Student: The target is a recombinase from Bacillota.

Target sequence: MSEKKEEPVQTKKLNIYQKIQKSRVDLQNKKLKKTGVNKYSNYDYFELGDFLPAINEICNNNGLATIFQFTKELATLDVIDVDNLEDKLQFSTPVEIALLKGCSSIQNIGGTQSYCRRYLYIMAFEIAEVDIIDSGNGEIDQDAEQAKKNIDKASVFVIKKLIEETNTDKEKFLSCIGAKRVEDITNDCLGTCMRELNKKKESIQKAAEKSKKENELPEELKL

Starting minibinder: DDELVDEVLEEAWDRFEARGFSSNPLSVHISYDKARDEFIVEFYYYNPDTGRYEVRIFFFRVER

Co-folded model of the target and the binder:
């Protein structure tokens, strides 16, 4: 069975990849306003209602539909080409709800769905708030004031955990990046810190796996 | 509040590690939803089984 081929006929029949890319550009050209305030991080953020009406309008104009689904363990957002329903892009995130002493587990369908839905739309349409997540990969938001601020408490926590797990010489590590304490690391250095510590952890994991294999008898069962 | 944040981060870390992900977290974010009285902890990581960057989200509701 052959796939239906879209003919390029100057009438701008776009495939799903072109449609999503155009939608991202169209959304960037809208001047969305953030109404969410994160007092534990130094960032404002988009609430779902800040971008969803614009996304719905843009998708309607560009021949896309979005369908969000939520199950116990997975949230998904399908971006569907309404002109070819077999073409879709799926974005997903695992879902986990945890209990804490003094806190209760919440399977608040509305609340949990809202946060997962927000994340999936941000990811699918590359909304600026995704830059905060990508900052951990070595790129910080280009806000120069934000780049010079110290990293937030969550980032301090993870760096300390990674230093411990990798047996990193804390003083030497901090000296190399020009900081006296983990809390003194700035946002523009965060990505480098995370990359270096993750490389060390991967190396330790690889070494541990090699030691296991050398000490184990060969496994010949494949049944 | 700050002590509760530390407890939330410790529990979220323990749960993230218990999931047995082979890749390390690349970033982490904590936020608070005042309307629902919830903390949200997000771990961004690479999942080698799916070949994608993923997020793991943990919700902690504050009991008052």
């Amino acid at each position: 069975m052959s796939e239906k081929k879209e003919e390029p006929v100057q009438t701008k029949k776009l495939n799903i990849y072109q449609k999503i890319q155009k939608s991202r550009v169209d959304l960037q050209n809208k001047k969305l306003k953030k109404t969410g305030v994160n007092k534990y991080s130094n960032y404002d953020y988009f609430e779902l209602g800040d971008f969803l009406p614009a996304i719905n309008e843009i998708c309607n104009n560009n021949g896309l539909a979005t369908i969000f689904q939520f199950t116990k363990e997975l949230a998904t957002l399908d971006v569907i080409d309404v002109d070819n329903l077999e073409d879709k892009l799926q974005f997903s995130t695992p879902v986990e709800i945890a209990l804490l002493k003094g806190c209760s587990s919440i399977q608040n369908i509305g609340g949990t769905q809202s946060y997962c839905r927000r994340y999936l739309y941000i990811m699918a349409f590359e909304i600026a708030e995704v830059d905060i997540i990508d900052s951990g990969n070595g790129e910080i938001d280009q806000d120069a004031e934000q780049a010079k601020k110290n990293i937030d408490k969550a980032s301090v926590f993870v760096i300390k955990k990674l230093i411990e797990e990798t047996n990193t010489d804390k003083e030497k590590f901090l000296s190399c990046i020009g900081a006296k304490r983990v809390e003194d690391i700035t946002n523009d250095c965060l990505g480098t810190c995370m990359r270096e510590l993750n490389k060390k952890k991967e190396s330790i994991q690889k070494a541990a796996e090699k030691s296991k294999k050398e000490n184990e008898l060969p496994e010949e069962l494949k049944l | 509040d700050d002590e509760l944040v530390d407890e939330v981060l410790e529990e979220a870390w323990d749960r993230f590690e218990a999931r047995g992900f082979s890749s390390n977290p690349l970033s982490v974010h904590i936020s608070y939803d005042k309307a629902r009285d919830e903390f949200i902890v997000e771990f961004y990581y690479y999942n080698p089984d799916t070949g994608r960057y993923e997020v793991r989200i943990f919700f902690f509701r504050v009991e008052r």

Every structure and binding outcome here comes from prediction, not measurement.

What happens in the first trial, with Val5Leu, Ser22Asn, Arg36Thr and Ile57Tyr in the binder?

Tutor: Predicted binding is about unchanged, so the starting design stays. In the binder's third strand, Ile57 makes a backbone hydrogen bond with target Glu96 and rests against target Cys116. Tyrosine trades both for contact with target Tyr115 and Tyr119, so gains and losses may cancel.

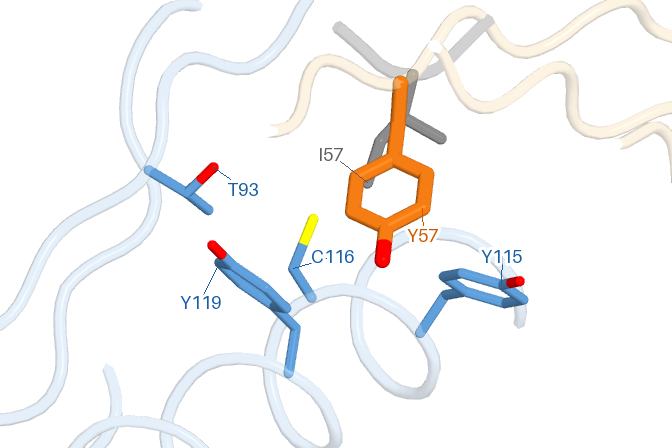
Ile57Tyr, with the old side chain gray, the new one orange, and target Thr93, Tyr115, Cys116 and Tyr119 blue. Throughout, dashed lines are the polar contacts of just the one model drawn; some don't hold up in repeat predictions, and the text doesn't count them.

Student: What about Arg15Ser, Asp33Leu and Phe58Lys?

Tutor: They are predicted to impair binding. Arg15 originally hydrogen-bonds to the backbone of target Leu99, Asp33 bonds to target Tyr115, and Phe58 lies against target Glu96. The variant cannot be placed reliably, so what replaces these contacts is unknown.

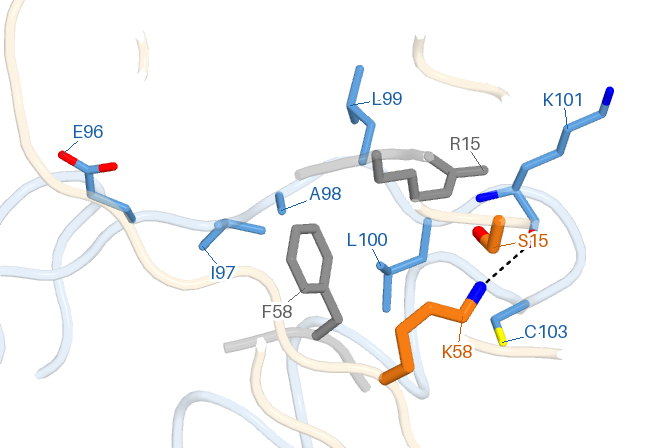
Phe58Lys and Arg15Ser, with target Glu96, Ala98 and Leu99.

Student: How do Glu10Lys, Arg36Lys, Glu54Lys and Arg61Val fare?

Tutor: This set is expected to reduce affinity. Reversing the charge of Glu10 removes its salt bridge to target Lys161. Position 61 also loses its backbone pairing with target Ser104 and its contact with target Ile106. Either loss could contribute.

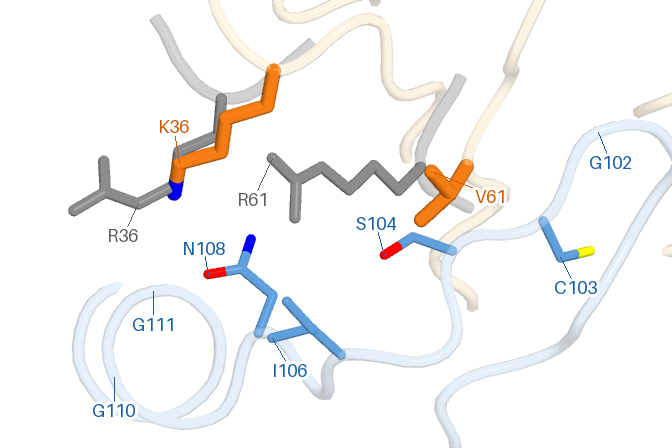
Arg61Val and Arg36Lys, with target Ser104, Ile106 and Asn108.

Student: And Glu11Val, Arg19Trp and Leu26Lys?

Tutor: Together they are predicted to impair binding. Val11 keeps the contact with target Leu100, while Trp19 exchanges a salt bridge to target Glu96 for contact with target Pro94. Lys26 brings a charge near the target's nonpolar Met194, which may be unfavorable, though they hardly meet.

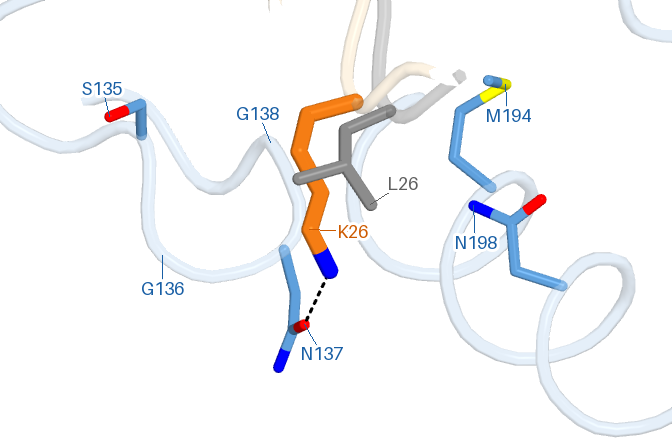
Leu26Lys, with target Met194 and Asn198.

Student: What do Leu9Tyr and Arg52Leu do?

Tutor: They are expected to reduce affinity sharply. Leu9, on the binder's helix, nestles against target Lys153, Ala154 and Phe157, and Arg52 hydrogen-bonds to target Ser92. A bulkier, more polar tyrosine might fit poorly between the helices, but the variant has no trustworthy pose to check.

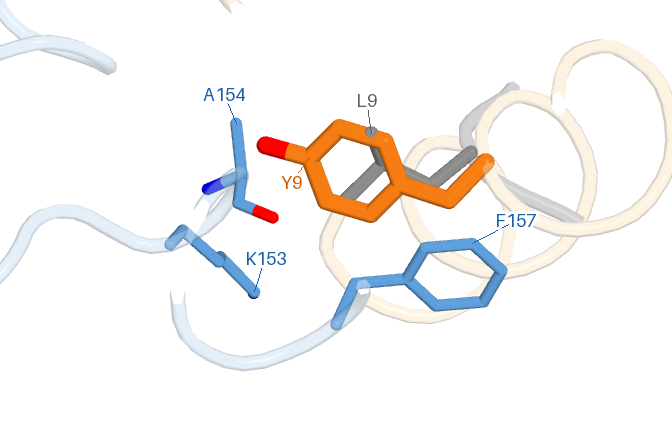
Leu9Tyr, with target Lys153, Ala154 and Phe157.

Student: What comes of Glu38Pro and Glu63Pro?

Tutor: Expected affinity hardly moves, and the starting design remains the best so far. Both sit in loops, which often accommodate proline. Position 38 lets go of target Ile106, while Pro63 stays against target Gly102 and Cys103. Neither negative charge seems essential.

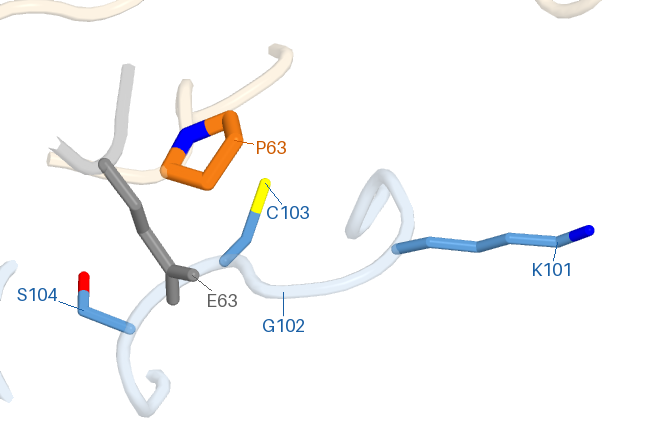
Glu63Pro, with target Gly102, Cys103 and Ser104.

Student: How about Pro25Val and Ala35Glu?

Tutor: This pair is predicted to improve binding and is carried forward. Val25 keeps the backbone hydrogen bond to target Asn198, and position 35 has no lasting contact before or after. Nearby, binder Ser22 and Ser23 engage target Lys201 as binder Asn24 loses its packing. Removing proline may let this loop settle differently, though the trial cannot separate the substitutions.

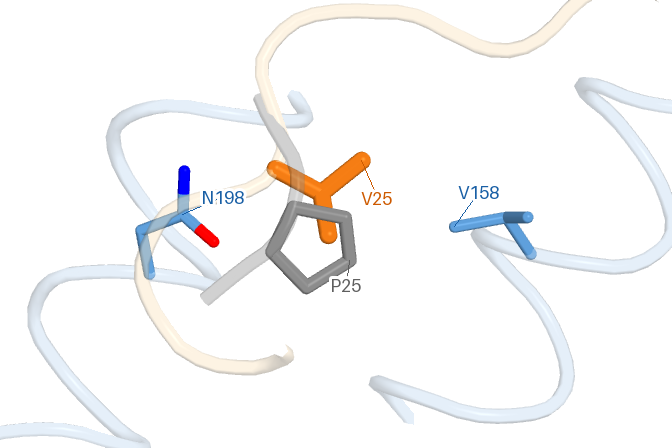
Pro25Val, with target Val158 and Asn198.

Student: What follows from Glu17His and Ile30Tyr?

Tutor: Against the best design so far, they are expected to reduce affinity. His17 replaces a salt bridge to target Lys201 with a hydrogen bond, and binder Ser22 loses its bond to that lysine. Tyr30 adds contacts with target Ser41 and Lys153, but a looser hold on Lys201 may outweigh them.

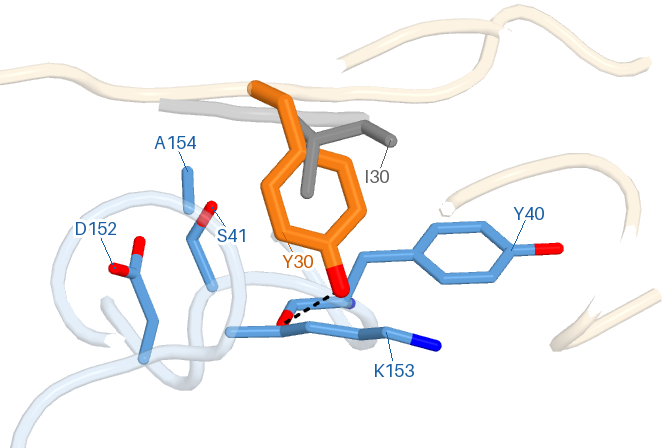
Ile30Tyr, with target Tyr40, Ser41, Lys153 and Ala154.

Student: And Val5Ala with Arg19Glu?

Tutor: These are predicted to impair binding. Val5 reaches both Tyr40 and Lys153 on the target, whereas the shorter alanine reaches only Tyr40. Glu19 puts a negative charge beside target Glu96, where arginine makes a salt bridge. Lost packing and repulsion are both plausible costs.

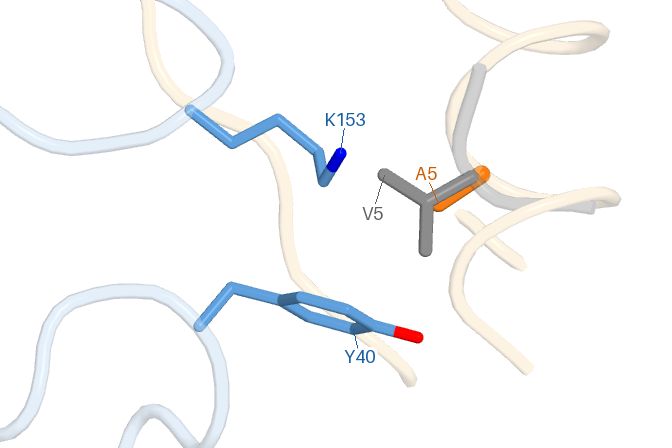
Val5Ala, with target Tyr40 and Lys153.

Student: What happens with Val5Glu, Arg15Ile, Ser31Leu and Arg36Asp?

Tutor: The combination is expected to reduce affinity. Glu5 gains a salt bridge to target Lys153, and Leu31 leans on target Tyr115. However, Ile15 cannot supply arginine's hydrogen bond to target Leu99, and Asp36 keeps target Asn108 but loses Gly111. Binder Ile30 also loses its backbone bond to target Asn38, so the cost may be spread out.

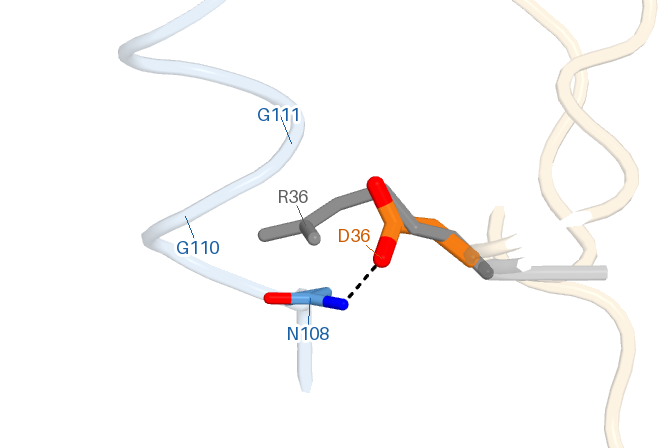
Arg36Asp, with target Asn108, Gly110 and Gly111.

Student: What about Ser22Ile, Leu26Trp, Ile40Met and Phe60Leu?

Tutor: They are predicted to impair binding severely. Ile22 lacks the hydroxyl that bonds to target Lys201, and Leu60 keeps target Ala98 and Leu100 but loses Leu99. Met40 still meets target Tyr115, while Trp26 reaches target Ile133. The lost hydrogen bond or tryptophan's bulk could matter, but neither is tested alone.

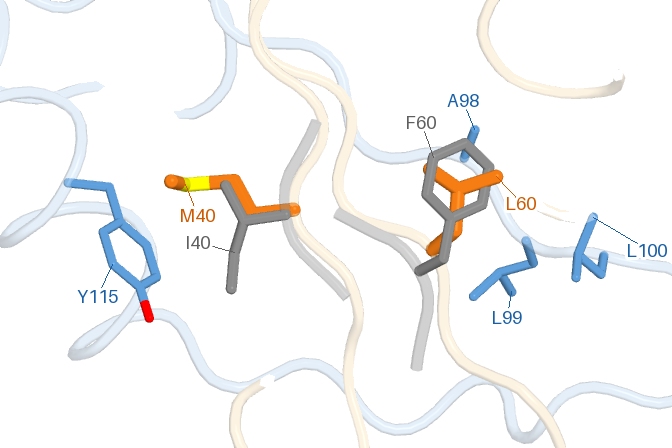
Phe60Leu and Ile40Met, with target Ala98, Leu99, Leu100 and Tyr115.

Student: How do Glu38Pro, Glu42Pro and Arg61Val turn out?

Tutor: They are expected to enhance affinity, and all join the best design so far. Arg61 only grazes the target by now, whereas Val61 pairs its backbone with target Ala98 and Leu100 and lies against Leu99. Pro38 shifts contact from target Asn108 to Gly111, and Pro42 gives up a salt bridge to target Arg118. Valine favors strands, which may help. Yet it makes no such pairing in the earlier trial containing Arg61Val, so any benefit seems to depend on its surroundings.

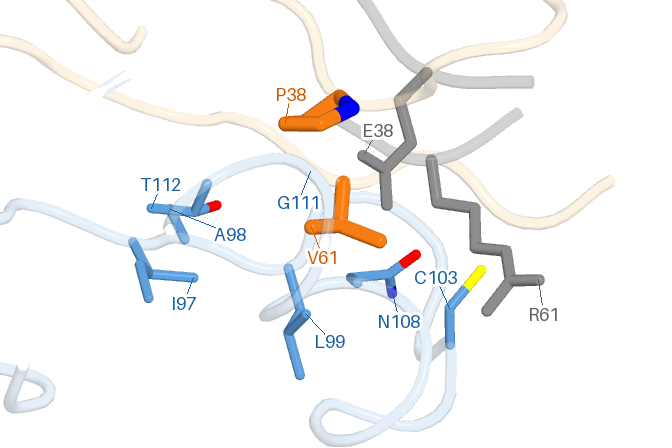
Arg61Val and Glu38Pro, with target Ala98, Leu99, Asn108 and Gly111.

Student: And Arg19Val, Phe59Val, Phe60Ile and Glu63Pro?

Tutor: This set is predicted to improve binding and is kept. Val59 preserves backbone pairing with target Glu96 and Ala98 while shedding contact with target Tyr115 and Cys116. Ile60 retains target Leu100, and Pro63 settles against target Gly102 and Cys103. Val19 loses the salt bridge to target Glu96, but binder Arg15 takes it up. Beta-branched valine and isoleucine may steady the paired strand, though credit belongs to the group.

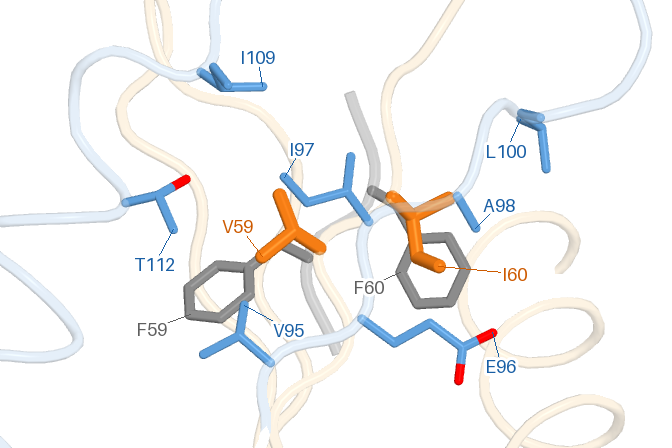
Phe59Val and Phe60Ile, with target Glu96, Ile97, Ala98, Leu100 and Thr112.

Student: What do Glu17Leu and Asn24Thr do?

Tutor: They are expected to reduce affinity. Leu17 removes a like charge near target Glu165, but also the salt bridge to target Lys201. Binder Trp13 loses contact with target Leu162 and Glu165, while Thr24 sits closer against target Asn198. As with histidine, replacing Glu17 may cost more attraction than it saves in repulsion.

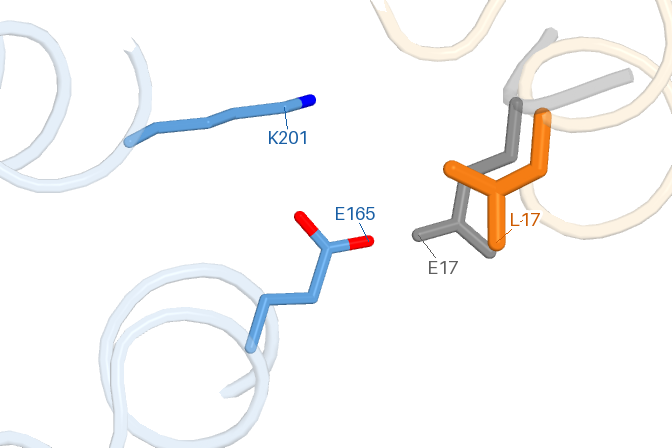
Glu17Leu, with target Glu165 and Lys201.

Student: How about Asp2Tyr, Val8Asn and Arg36Ala?

Tutor: These substitutions are predicted to impair binding greatly. Asp2 forms a salt bridge with target Lys153, which tyrosine cannot do. Val8 and Arg36 only brush target Leu100 and Asn108, respectively. Asparagine might also unsettle the binder's helix, but without a dependable pose these explanations are tentative.

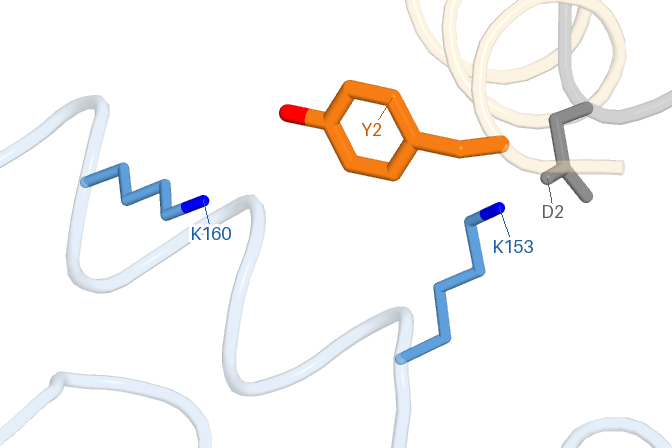
Asp2Tyr laid onto the earlier design's pose, with target Lys153 and Lys160.

Student: What happens with Ile30Leu, Arg56Ala, Val59Pro and Val61Arg?

Tutor: They are expected to reduce affinity. The valines' backbone pairing with target Glu96, Ala98 and Leu100 disappears. Proline has no backbone amide hydrogen to donate, so it plausibly disrupts pairing at position 59. Leu30 also loses the bond to target Asn38, and Ala56 no longer reaches target Pro94, so proline may not be the whole cause.

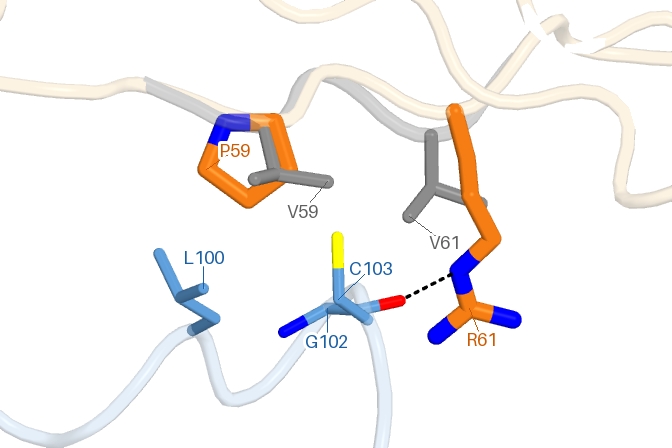
Val61Arg and Val59Pro, with the old binder laid onto the new pose beside target Leu100, Gly102 and Cys103.

Student: Which design is best overall?

Tutor: The one carrying Arg19Val, Pro25Val, Ala35Glu, Glu38Pro, Glu42Pro, Phe59Val, Phe60Ile, Arg61Val and Glu63Pro. Together these are predicted to improve binding greatly over the start, with a confidently modelled interface.

Final sequence: DDELVDEVLEEAWDRFEAVGFSSNVLSVHISYDKERDPFIVPFYYYNPDTGRYEVRIFVIVVPR

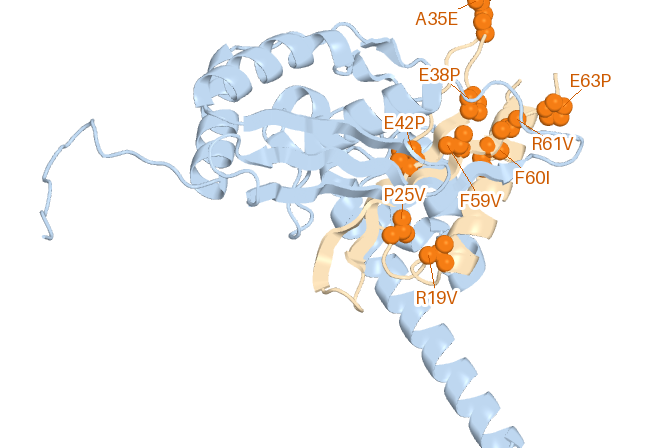
The final complex, with the target pale blue, the binder pale orange, and side chains that differ from the start as orange spheres.

Student: What does this target want from a binder?

Tutor: The predictions favor a strand whose backbone pairs with the target from Pro94 to Leu100. Beta-branched, nonpolar residues suit it, as with binder Ile57, Val59, Ile60 and Val61.

On the binder's helix, they favor hydrophobic Val5, Leu9 and Trp13 against the target helix spanning Lys153 to Leu162. Around that patch, acidic Asp2, Glu10 and Glu17 meet target Lys153, Lys161 and Lys201, respectively, while basic Arg15 meets target Glu96. In the loops, small, polar Ser22 bonds to target Lys201, and nonpolar Ile30 rests against target Tyr40 and Ala154.

They argue against proline at binder position 59, tyrosine at 9, a negative charge at 19, and removing the partners of those target lysines. Since every trial combines substitutions, each of these preferences is an inference.